A histidine sits in the middle of this site, on a helix it shares with a cysteine, a methionine and an arginine. The target is DNA polymerase III subunit delta from Pseudomonadota, and the design is an 87-residue helical minibinder.

Target sequence: MVGADGQLPLPWLEAPLRRALATQRAHALLIHGPQGVGQFELALSLAQAWLCEGTQAAKPCGVCASCRLVQSHTHPDLLVLLPEALREPLGWAVIDGEGSGESAKRKPSKDIRVDEVRLAIAFAQSTSARGHGKVVVLHPAERMNSVSANALLKTLEEPPGDARLLLSCAAPDALLPTIRSRCQALPLQLPDAAIATRWLAERGVAQPEVMLAATGGQPQDALDWAQEGIDARAWSALPQQVARGDVGTLAAWPIARVVDMLQKLCHDAMRLAAGAPPRYFAQAAMPAVADIDSLAAWAKELGRVARHAEHPWNAALMVESLAQQAKAALSARPPRSQTHNVSVHSSE

Starting binder: GKDKFRKFFRNKDSDDLIDKLLDLLEVLMKEIRKRGSKHSKEIRELVILLIDILMFGDEEAFDAFIDLVDDAEDDPEFKKILKKFIR

All structures and binding changes here are computed, and none has been checked by experiment.

That histidine, target H267, meets D52, M55 and F56 on binder helix 3, while binder helix 2 runs along target I292, K300 and R307. Residues cited with numbers above 87 belong to the target, and the rest to the binder. Each mutant is compared with the parent sequence, meaning the best design so far.

## Mutant 1: I51M+M55L

The I51M+M55L change is predicted to hurt binding badly. In the parent sequence, I51 rests against target M270 and R271, and M55 lies among Q263, C266, H267 and A299. The mutant has no reliable bound structure, so contacts cannot show which mutation is responsible.

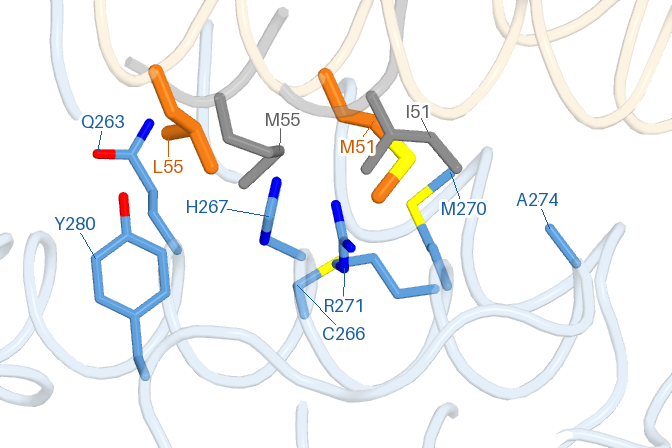
I51M+M55L near target H267, M270 and R271, with old side chains gray, new ones orange and target residues blue. These views use one predicted model apiece and draw its polar contacts as dashes; the description keeps to bonds found in a majority of the models.

## Mutant 2: I51V+D52F

The modelled interaction of I51V+D52F loses much of the parent sequence's strength. Valine shortens the side chain facing target M270, and phenylalanine cannot reproduce D52's hydrogen bond to H267 or its salt bridges to R271 and R279. Either loss could matter, and the mutant cannot be placed with confidence.

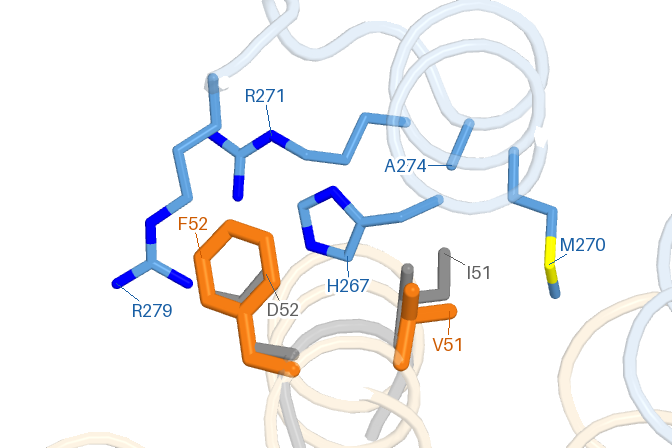
I51V+D52F laid onto the earlier design's pose, beside target H267, M270, R271 and R279.

## Mutant 3: I48W

Modelling I48W suggests poorer binding to the target. I48 sits against A276 in a target loop. An indole may be too bulky there, although there is no dependable pose to confirm a clash.

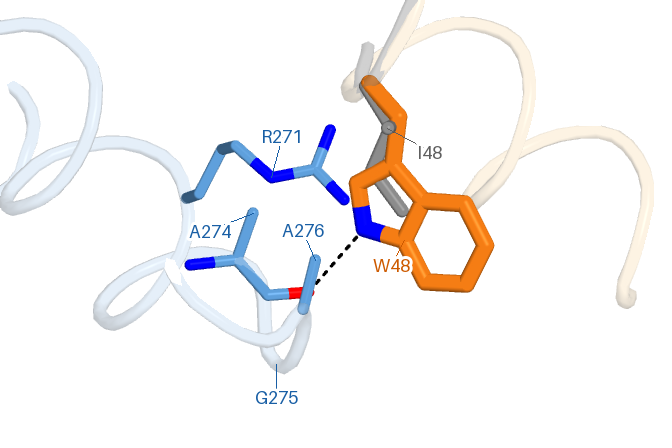
I48W beside target A274, G275 and A276.

## Mutant 4: R33Y+L54E

Under R33Y+L54E, predicted affinity moves downward. Position 33 trades a salt bridge with target D293 for packing against P335 and Q338, while position 54 makes no consistent contact before or after. The binder shifts: D23 replaces D19 as the partner of target K300, and L22 and L25 gain packing, but M55 leaves Q263 and F56 leaves H267. Looser packing of helix 3 may explain the drop, and either mutation could cause it.

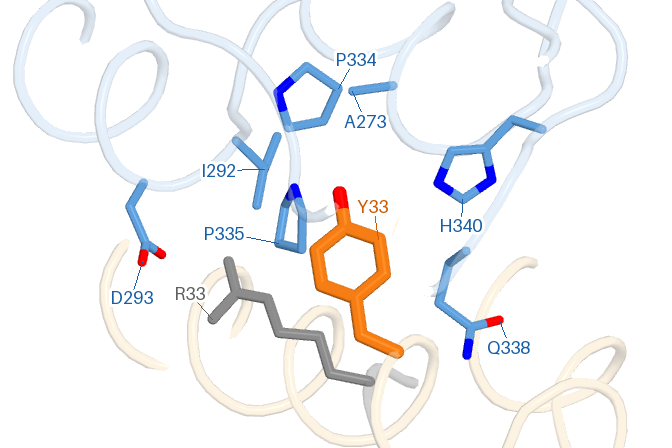
R33Y near target D293, P335 and Q338.

## Mutant 5: D58S

With D58S, the binder is expected to bind about as tightly. This loop aspartate only grazes target R279, and serine makes no lasting contact, so there is probably little to lose. Nearby, M55 gains target K264 and Y280 while F56 loses H267.

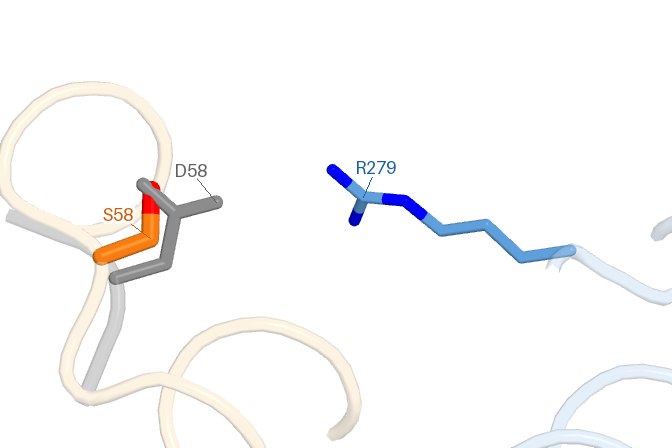
D58S beside target R279.

## Mutant 6: D15E+V47I

The D15E+V47I change is predicted to be roughly neutral. Both side chains grow by one carbon and keep their roles: E15 still lies against target R307 and pairs with its charge, and I47 still only brushes A274.

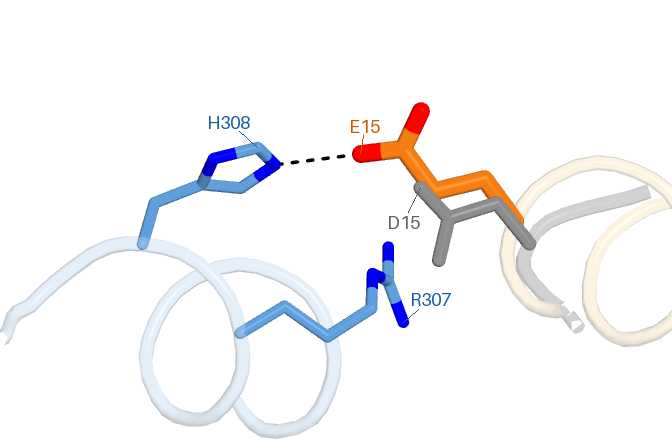
D15E near target R307 and H308.

## Mutant 7: I51S

The computed interaction of I51S is far weaker than the parent sequence's, and no convincing pose emerges. This mutation isolates position 51. A small polar serine probably cannot replace isoleucine's hydrophobic packing against target M270 and the side of R271.

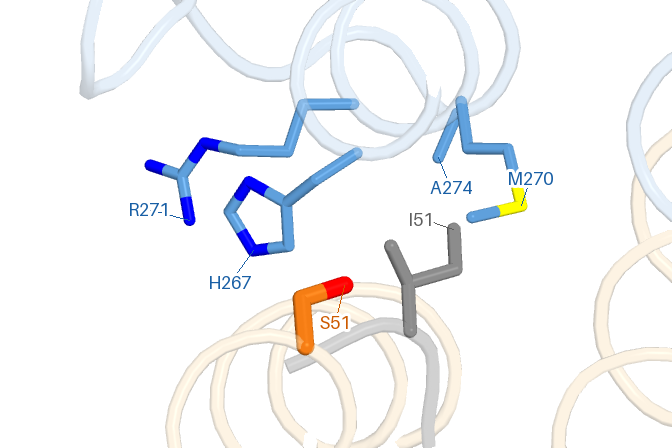
I51S among target H267, M270, R271 and A274.

## Mutant 8: L54F

Modelling L54F suggests essentially unchanged binding. The ring reaches target A299, whereas leucine has no stable partner on the target. An added contact does not automatically bring a predicted gain.

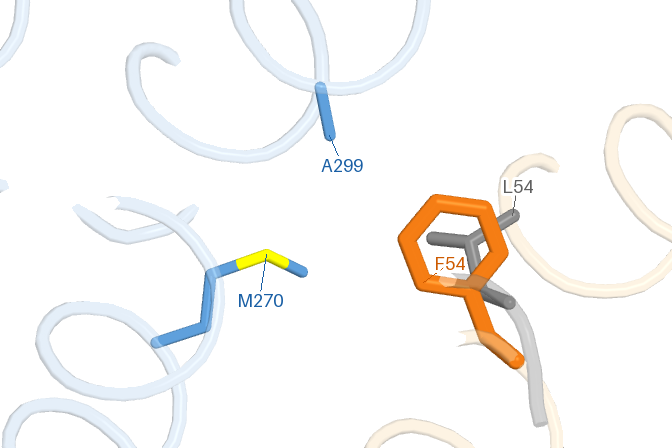
L54F near target M270 and A299.

## Mutant 9: R33H

Under R33H, predicted affinity hardly moves. Histidine gives up the salt bridge to target D293 and only skims S337 and Q338. The bridge therefore looks dispensable, as ion pairs often are when water competes for both charges.

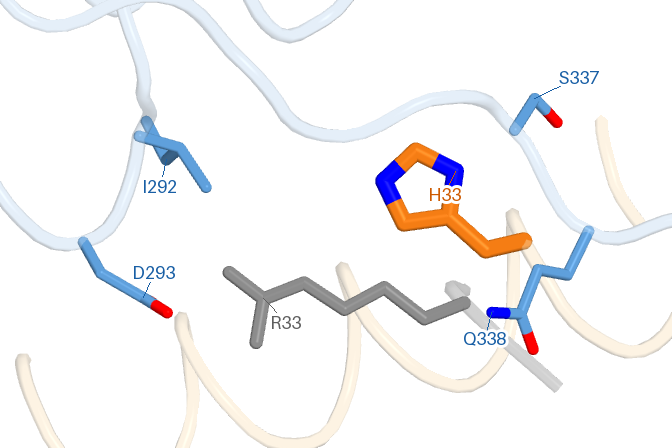
R33H near target D293, S337 and Q338.

## Mutant 10: E59R

With E59R, the binder should hold on about as tightly, according to the prediction. E59, on helix 4, sits near the like charge of target D173. Arginine removes that repulsion but forms no steady contact, which suggests that this charge pair matters little.

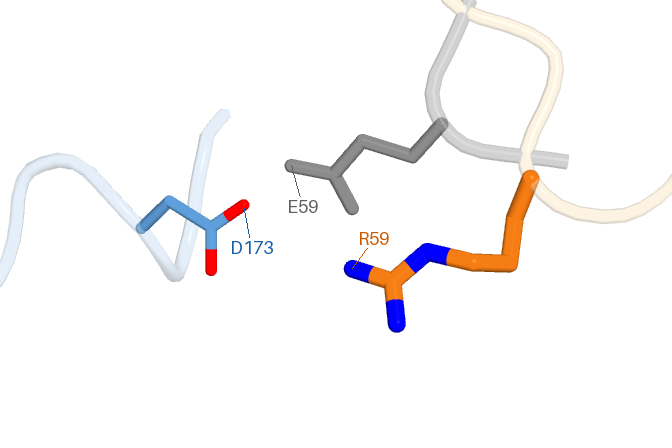
E59R near target D173.

## Mutant 11: R33D

The R33D change is computed to be about neutral for binding. Aspartate rests against target Q338 instead of pairing with D293. Even charge reversal is tolerated, further evidence that the original bridge contributes little.

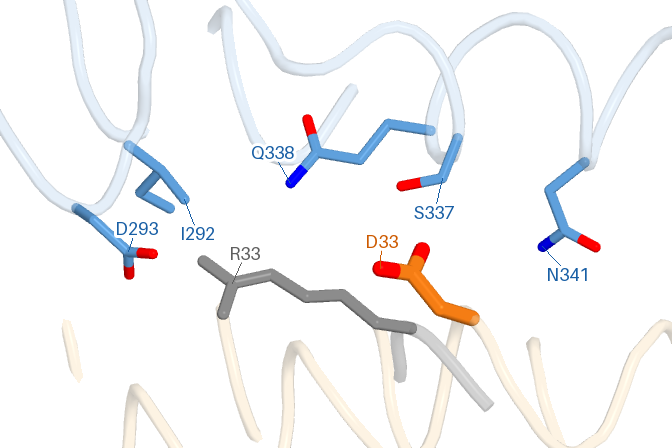
R33D near target I292, D293 and Q338.

## Mutant 12: M55L

The modelled interaction of M55L gains strength over the parent sequence, until now the starting design. Leucine touches the same target residues as methionine (Q263, C266, H267 and A299), so the contacts alone don't explain the gain. A branched, less flexible side chain may fill that space at a lower entropic cost.

This also points to I51M as the likely problem in mutant 1. M55L is carried forward in the new parent sequence.

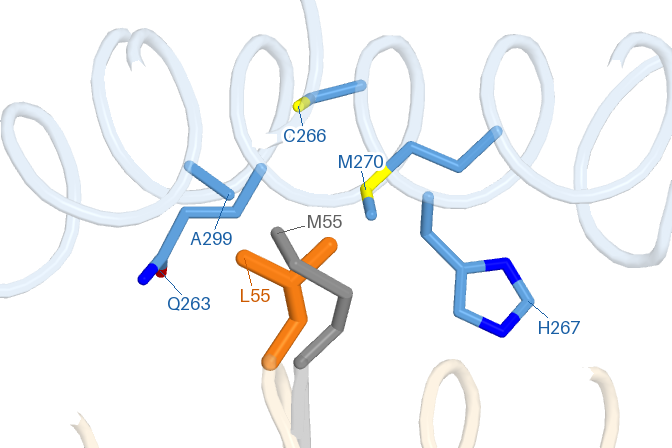
M55L among target Q263, C266, H267 and A299.

## Mutant 13: R33L

Modelling R33L suggests poorer binding. Leucine loses the bridge to target D293 and scarcely reaches S337. Histidine and aspartate lose that bridge without penalty, so the likelier cause is a hydrophobic side chain left in polar surroundings.

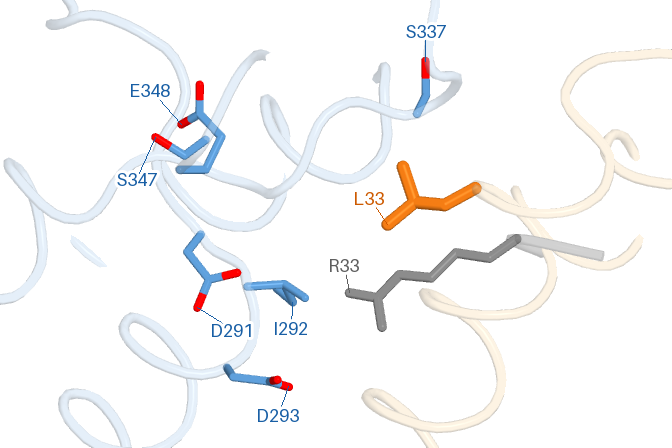
R33L near target D291, D293 and S337.

## Mutant 14: I32L+R33N

Under I32L+R33N, predicted affinity moves sharply upward. I32 makes no consistent target contact, but L32 settles against A274, perhaps because leucine branches farther from the backbone. N33 gives up the D293 bridge and lightly touches Q338, keeping that position polar.

The new packing is a plausible source of the gain, but neither mutation is tested alone. Both join M55L in the parent sequence.

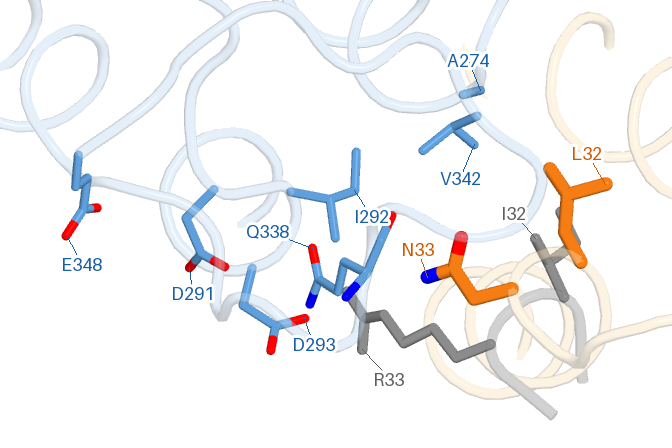
I32L+R33N near target A274, D293 and Q338.

## Mutant 15: D15E+I18Q

With D15E+I18Q, the binder is expected to bind much less tightly. E15 keeps the salt bridge to target R307 and adds packing there, while position 18 swaps packing against K300 for a hydrogen bond to R307. Binder D52 and D58 gain salt bridges to R271 and R279 respectively, but L32 leaves A274 and L55 loses a backbone hydrogen bond to Q263.

Since D15E is tolerated in mutant 6, I18Q is the stronger suspect. The added polar contacts apparently cannot make up for the lost nonpolar ones.

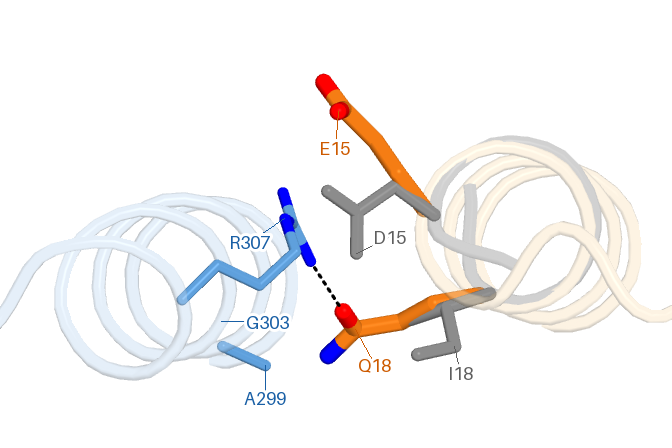
D15E+I18Q near target A299, G303 and R307, with the old binder laid onto the new pose.

## Mutant 16: L32F

The L32F change is predicted to hurt binding severely. Phenylalanine lies against target N341 instead of A274, and the binder shifts. M29 also loses A274, and L55 loses its backbone hydrogen bond to Q263. New polar contacts from R44, D52 and D58 do not compensate. The ring is probably too large for the space that leucine fills.

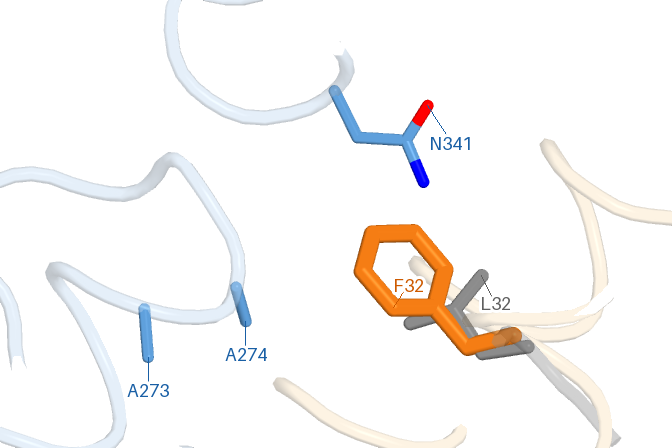
L32F near target A273, A274 and N341, with the old binder laid onto the new pose.

## Mutant 17: L25F+R44Q

The computed interaction of L25F+R44Q keeps about the strength of the parent sequence. L25 only just reaches target M270 and A296, whereas F25 packs against both and I292, with no evident net benefit. Q44 preserves arginine's hydrogen bond to the A274 backbone and adds one to G275, so that role seems not to need a charge. Neither mutation is kept.

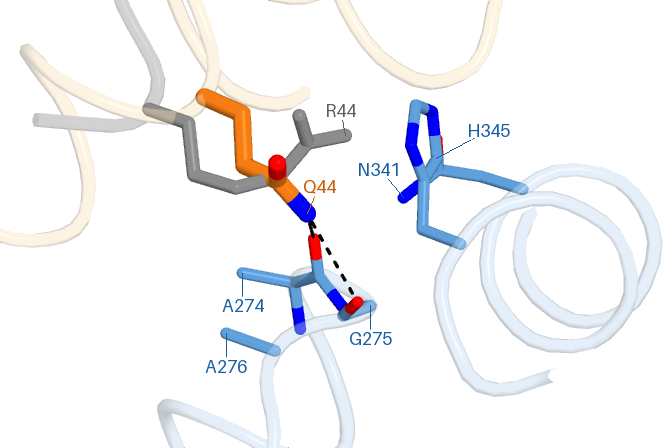
R44Q beside target A274, G275 and A276.

## What this target wants

The best design overall is I32L+R33N+M55L, which has a confidently modelled interface and is predicted to bind far better than the start.

Final binder: GKDKFRKFFRNKDSDDLIDKLLDLLEVLMKELNKRGSKHSKEIRELVILLIDILLFGDEEAFDAFIDLVDDAEDDPEFKKILKKFIR

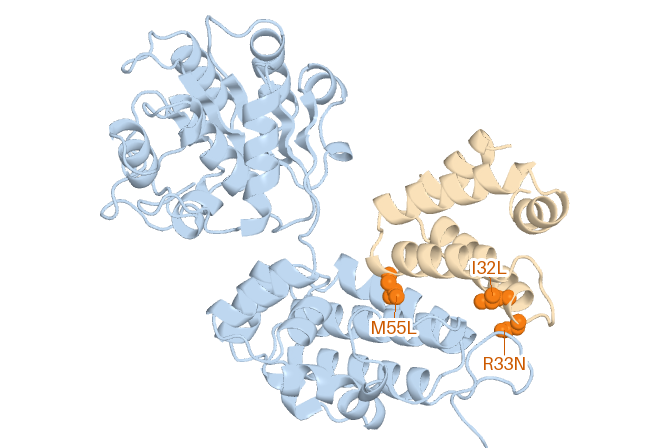
The final complex, with the target pale blue, the binder pale orange and the side chains changed by I32L+R33N+M55L as orange spheres.

The predictions favor closely fitted aliphatic side chains. On binder helix 3, that means isoleucine at 51 against target M270 and R271, leucine at 55 beside C266 and H267, and isoleucine at 48 on A276. On helix 2, they favor leucine at 32 against A274 and probably isoleucine at 18 against K300, with a polar residue at 33.

Around this core, the best design keeps acidic D15, D19 and D52 facing target R307, K300 and R279, a hydrogen bond donor at 44, and packing from L22, M29 and F56. None of these is tested by a single mutation.

The predictions argue against large aromatics at 32 or 48, replacing I51, and leucine at 33. They also give no support to trading away snug nonpolar packing for extra salt bridges.